# A Minibinder Against Pseudomonas Purine Nucleoside Phosphorylase

Target, purine nucleoside phosphorylase from Pseudomonas (possibly one domain of it): MACTIMTADCLPALFCRRDGTRVAAAHAGWRGLAAGVLEATADSLQSAPEDIMVWLGPAIGQPSFEVGPEVREAFTASHPQTAAAFVASSNPDRFMADIYALARLRLAAQGISAVYGGGLDTFTDPRFFSYRRATRTGRFASLIWIEHA

Starting binder, 70 residues: MRTYIRIRVLALDDDDDDDDDAVVRYVQEVEFIIEPGKPPEFRPPPFSEDGSRRTLREVLEEIEEAERAR

Predicted structure:
Amino acid sequence: MACTIMTADCLPALFCRRDGTRVAAAHAGWRGLAAGVLEATADSLQSAPEDIMVWLGPAIGQPSFEVGPEVREAFTASHPQTAAAFVASSNPDRFMADIYALARLRLAAQGISAVYGGGLDTFTDPRFFSYRRATRTGRFASLIWIEHA
Amino acid sequence: MRTYIRIRVLALDDDDDDDDDAVVRYVQEVEFIIEPGKPPEFRPPPFSEDGSRRTLREVLEEIEEAERAR
Repeated sequence: MACTIMTADCLPALFCRRDGTRVAAAHAGWRGLAAGVLEATADSLQSAPEDIMVWLGPAIGQPSFEVGPEVREAFTASHPQTAAAFVASSNPDRFMADIYALARLRLAAQGISAVYGGGLDTFTDPRFFSYRRATRTGRFASLIWIEHA
Repeated sequence: MRTYIRIRVLALDDDDDDDDDAVVRYVQEVEFIIEPGKPPEFRPPPFSEDGSRRTLREVLEEIEEAERAR
């Protein structure tokens, strides 16, 4: 059974066991990410961290993801290393957040290092626009499934 | 026995209320390849689109058929 996630700007994270026996998927906006949705999804695989692989699907990129100080605090209070995922915005008291870096840092804290993907910005990359709604970011389905040859 | 973990990203070209009826466009396809006795291989294919005009429902049905056939 394929795992399916519908997103627009939030992060789809697709998980599998290295032995190819299980898959899982998580939808991570900043609130879910700060609350530990990726950690919970990894736990559901019932696998050692070194035996988990994760693919980070297309999401809003740092150049487009402006947040307030409350978002930064939500991460840095429990995970100080996540401060590196934020840079000052040109708007006062705002930050530009790298949701991919936040995901990678949270997963690394769990011992999960086989993390792939990221580096895209669905807000500016025309591959992710809704062509029927001009330049607005469209909706996406991210699917993960197992096939045996 | 080779196992594929397949990943596919589909953009929905129609923003109707029922996502399953939306016509989809392939945006990205990625896979992990797992064989006994070998390290897993990550294969990020080039970004490409197929020319088919399928709905999300049709794509999901094809995946279920592929899972059963193997």

The site centred on the target strand running from Arg139 to Ala149, which paired with the binder's first strand through backbone hydrogen bonds. Beside it lay a hydrophobic patch including target Leu14, Met53 and Trp55, while target Arg132 and Arg139 lay near an aspartate-rich binder loop. The binder's other strands and its helix flanked this pairing.

Every structure and binding effect described here was predicted by computation, not measured. Each variant was built on, and compared with, the best design so far, called the incumbent.

## 1. Ile7→Phe and Arg8→His

This first-strand pair was predicted to diminish binding. Phe7 still touched target Leu14 and Trp55 but traded Ile144 for Ser142, while His8 kept the arginine's contacts. The rigid ring may have fitted the patch less well, though neither mutation was tested alone.

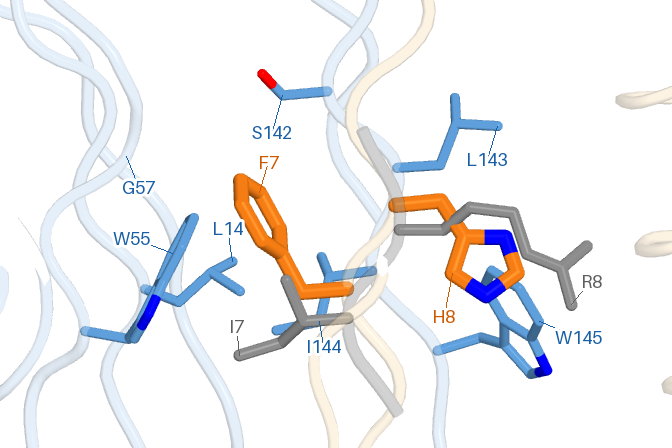
Ile7→Phe and Arg8→His near target Leu14, Trp55 and Trp145, with old side chains gray, new ones orange and target residues blue. In every panel, a dashed line is a polar contact in that particular model; the text follows the consensus of the predictions, so the two can differ.

## 2. Arg2→Glu and Leu10→Asp

Predicted binding was much weaker with these first-strand mutations. Both positions kept their backbone hydrogen bonds, but Asp10 lost the leucine's contact with target Leu143. Placing a carboxylate against a hydrophobic surface probably carried a cost.

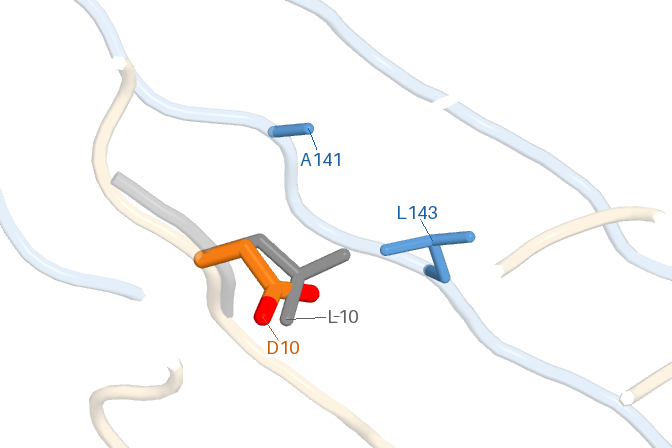
Leu10→Asp beside target Ala141 and Leu143.

## 3. Arg8→Lys and Leu56→Ala

The variant was inferior by the score. Lys8 preserved the arginine's contacts with target Leu143 and Trp145. In the helix, Ala56 no longer reached target Ala141, so lost hydrophobic coverage may have contributed.

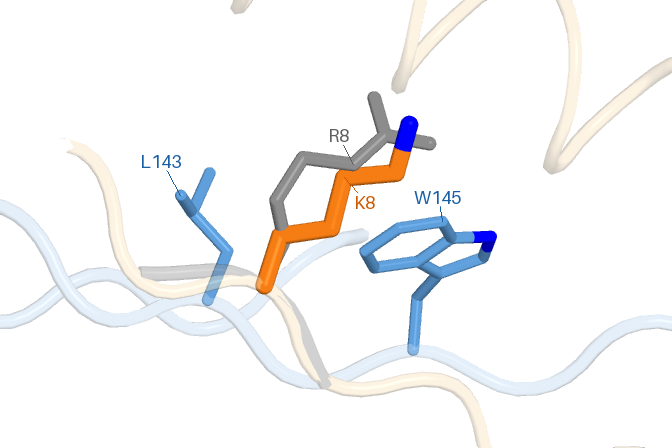
Arg8→Lys beside target Leu143 and Trp145.

## 4. Phe32→Met, Ile34→Tyr, Val59→Ile and Glu64→Ile

Together, these mutations were predicted to destabilize the complex. On the second strand, Met32 lost the phenylalanine's contact with target Tyr116, although Tyr34 added one with target Arg18. Both helix positions lost their marginal contacts. Giving up the aromatic ring at position 32 was one plausible cost.

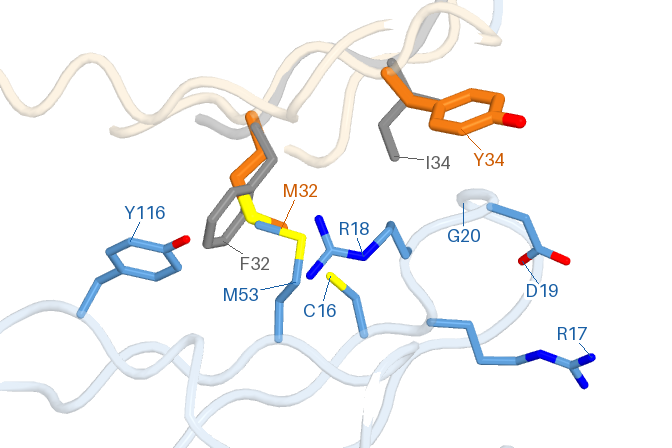
Phe32→Met and Ile34→Tyr near target Cys16, Arg18, Asp19, Met53 and Tyr116.

## 5. Arg8→Thr, Leu12→Glu, Asp15→Gln and Phe32→Met

This design was predicted to bind far more weakly. Thr8 retained its contacts, but Glu12, at the end of the first strand, lost those with target Met6 and Phe140. In the loop, neutral Gln15 gave up salt bridges to target Arg133 and Arg139, and Met32 again missed target Tyr116. Hydrophobic and electrostatic losses may have compounded each other.

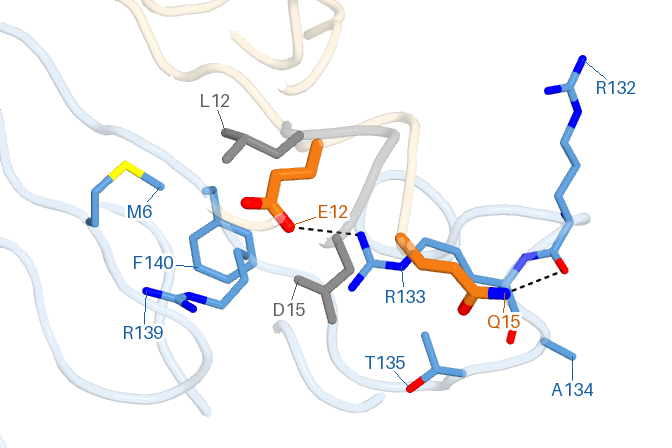
Leu12→Glu and Asp15→Gln near target Met6, Arg133, Arg139 and Phe140.

## 6. Asp13→Gly and Phe47→Tyr

These loop mutations left predicted binding essentially unchanged. Gly13 gained a backbone hydrogen bond to target Arg139, and Tyr47 settled against target Arg127 and Phe128. Losses at binder Asp15 and Val27 may have offset those gains.

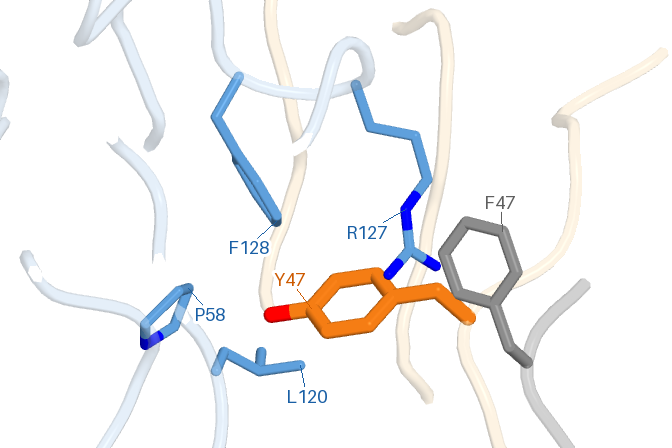
Phe47→Tyr near target Arg127 and Phe128.

## 7. Asp13→Arg, Phe42→Tyr, Leu56→Tyr and Glu67→Ala

The combination was predicted to bind more tightly and became the incumbent. On the third strand, Tyr42 kept the ring's contacts with target Trp55 and Tyr116 and added a hydrogen bond to Trp55. In the helix, Tyr56 reached target Met6, while Ala67 lost target Met1 but stayed against Trp145. Arg13 only grazed the target. The new hydrogen bond may have helped, but no mutation could be credited separately.

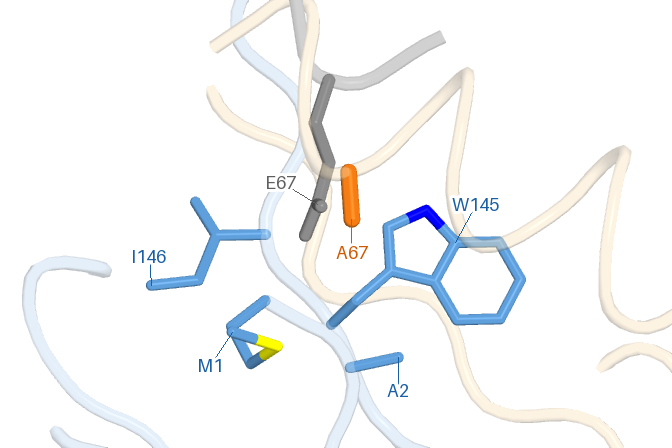
Glu67→Ala near target Met1 and Trp145.

## 8. Arg6→Tyr and Ile63→Thr

Predicted binding was far weaker, and the binder could not be placed reliably. Arg6 had lain against target Trp145 and formed a salt bridge with Glu147, while Ile63 in the helix had covered target Leu143 and Trp145. Removing the charge and introducing a polar threonine could both have hurt, but the new contacts were unknown.

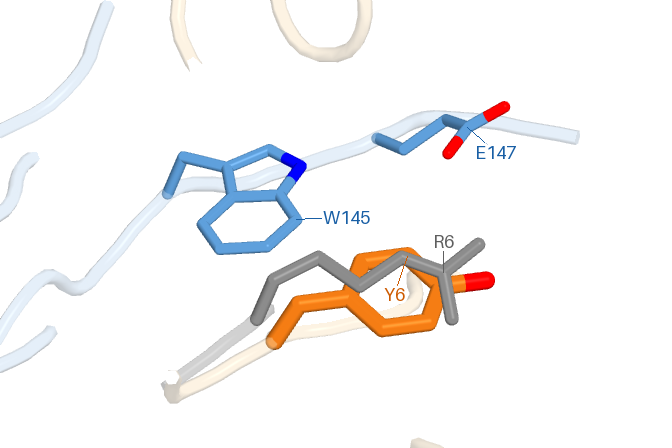
Arg6→Tyr with target Trp145 and Glu147.

## 9. Ile7→Val and Tyr26→Phe

Although conservative, this pair was predicted to diminish binding. Val7 touched the same target residues as isoleucine, and Phe26, on the second strand, stayed against target Arg127. The contacts offered no clear explanation, though valine may have filled the hydrophobic patch less completely.

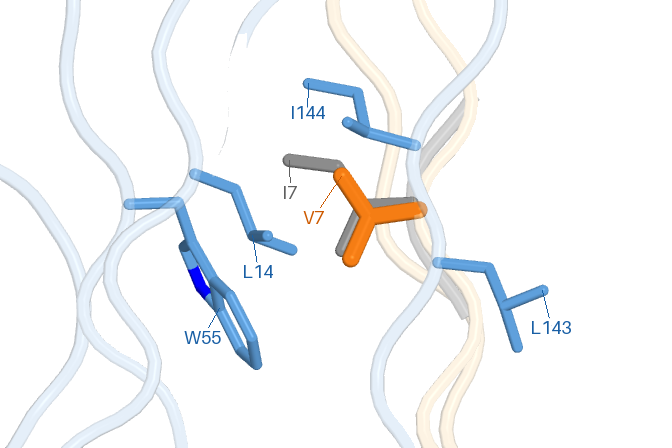
Ile7→Val against target Leu14, Trp55 and Ile144.

## 10. Val9→Met and Leu12→Ala

The resulting binder was inferior by the score. Met9 exchanged target Trp55 for Phe140, and Ala12 kept its backbone hydrogen bond but lost side-chain contact with target Met6 and Arg139. Either change could have loosened this end of the first strand.

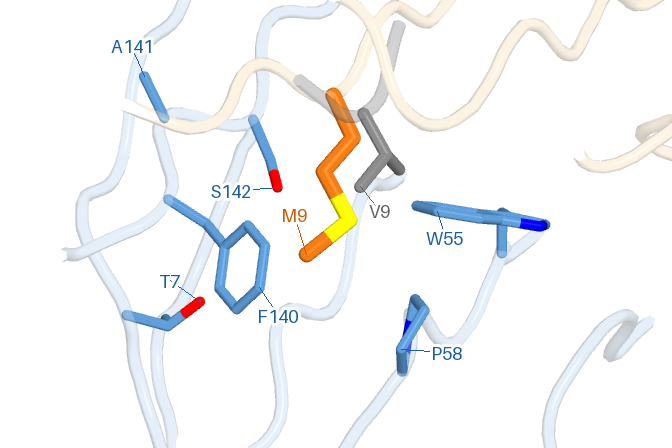
Val9→Met near target Trp55, Pro58 and Phe140.

## 11. Tyr56→Leu and Ile63→Val

These helix mutations were predicted to stabilize the complex and were carried forward. The restored Leu56 only brushed target Ala141, and Val63 kept target Trp145 but lost Leu143. Lost contacts did not explain the gain; the smaller side chains may have let the helix sit more comfortably.

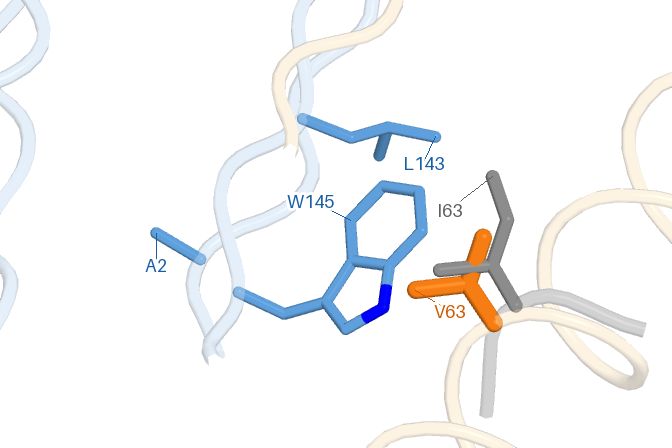
Ile63→Val near target Leu143 and Trp145.

## 12. Thr3→Ile, Arg6→Met, Ile7→Leu and Tyr42→Asn

This variant was greatly inferior by the score, with no trustworthy model of the complex. It removed the side chains that had hydrogen-bonded to target His148 and Trp55 and formed the salt bridge with Glu147. It also reshaped position 7 over the hydrophobic patch. The individual effects could not be separated.

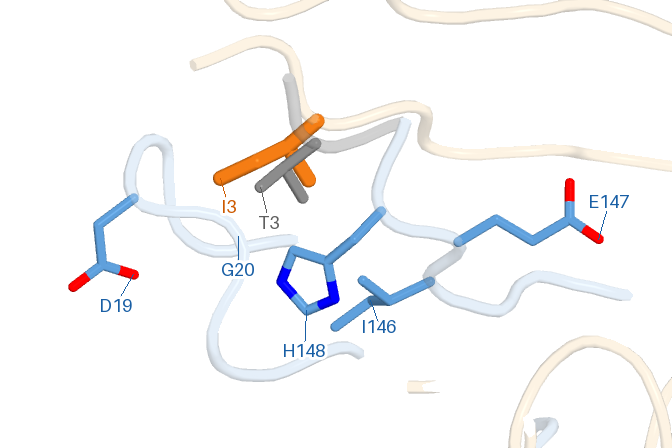
Thr3→Ile with target Gly20 and His148.

## 13. Asp17→Ser and Pro45→Tyr

Predicted binding was stronger, and this pair of loop mutations entered the incumbent. Ser17 kept the backbone hydrogen bond to target Arg139 and added another through its side chain. Position 45 made no lasting target contact before or after. The serine hydroxyl offered the most direct explanation, although Tyr45 may have acted through the binder's shape.

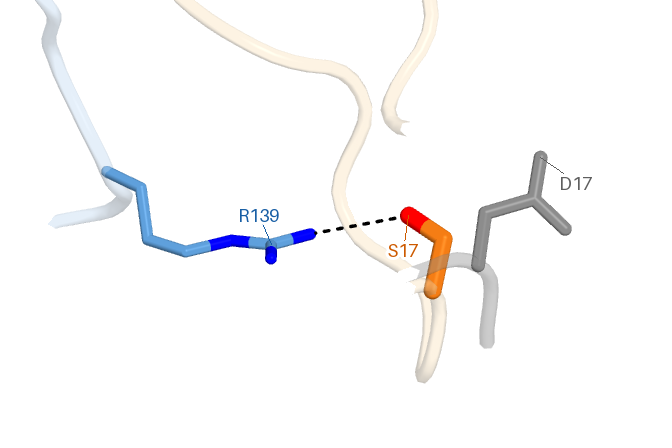
Asp17→Ser beside target Arg139.

## 14. Ala22→Gly and Tyr42→Phe

The design was predicted to bind more weakly. Phe42 retained the ring contacts but could not make the hydroxyl's hydrogen bond to target Trp55. Gly22 lost a faint contact with target Arg139, and binder Arg13 and Asp15 lost their bonds to that arginine, perhaps because glycine loosened the loop.

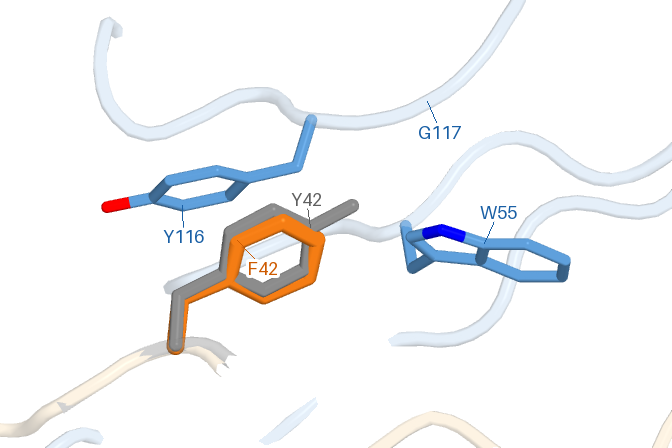
Tyr42→Phe beside target Trp55 and Tyr116.

## 15. Tyr4→Arg and Ile7→Phe

These first-strand mutations were predicted to destabilize the complex severely. Arg4 gained a salt bridge to target Glu147, and Phe7 kept isoleucine's partners, but binder Tyr42 lost its hydrogen bond to target Trp55. Crowding by the new ring was a possible cause; an added salt bridge did not ensure a predicted gain.

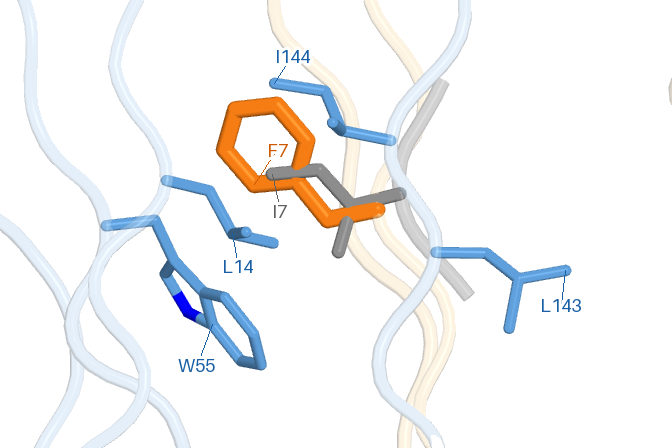
Ile7→Phe against target Leu14, Trp55 and Ile144.

## 16. Arg6→Glu and Leu12→His

This pair was predicted to diminish binding. Glu6 replaced the salt bridge to target Glu147 with a close approach of like charges, which probably repelled. His12 kept the leucine's contacts with target Arg139, while binder Arg13 and Asp14 lost hydrogen bonds to the target.

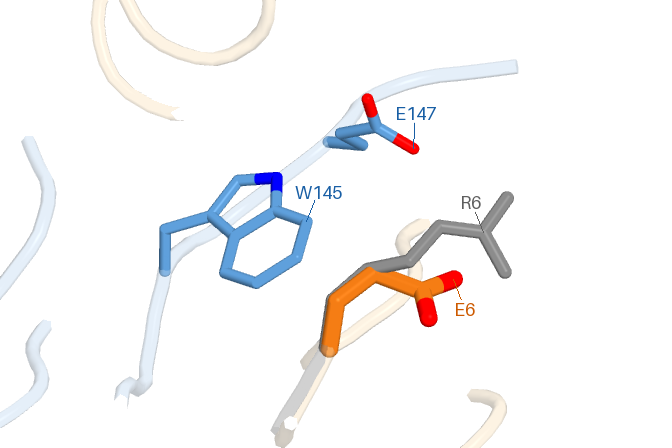
Arg6→Glu beside target Trp145 and Glu147.

## What the target wants from a binder

The best design was variant 13: MRTYIRIRVLALRDDDSDDDDAVVRYVQEVEFIIEPGKPPEYRPYPFSEDGSRRTLREVLEEVEEAARAR

It carried Asp13→Arg, Asp17→Ser, Phe42→Tyr, Pro45→Tyr, Ile63→Val and Glu67→Ala. It was predicted to bind far more tightly than the starting design, with a confidently modelled interface.

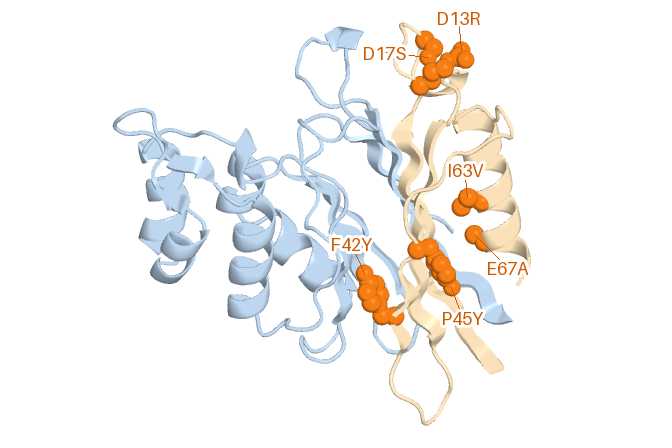
The whole final complex, with the target pale blue, the binder pale orange and side chains that differ from the start as orange spheres.

The predictions favored a first strand paired along target residues 139 to 149, with its original side chains intact. These included Arg6 opposite target Glu147, and aliphatic Ile5, Ile7, Val9, Leu10 and Leu12 along the target surface. They also favored aromatic Phe32 against target Met53 and Tyr116, and Tyr42 offering a hydroxyl to target Trp55. Around target Arg139, the preferred loop combined aspartates with a hydrogen-bonding Ser17. In the helix, modest hydrophobic side chains such as Leu56 and Val63 suited the target face bearing Ala141, Leu143 and Trp145.

The predictions disfavored variants that removed the positive charge at binder position 6, resized Ile7, put acids at positions 10 or 12, or made position 63 polar. Because mutations always came in groups, these residue-level preferences remained inferences.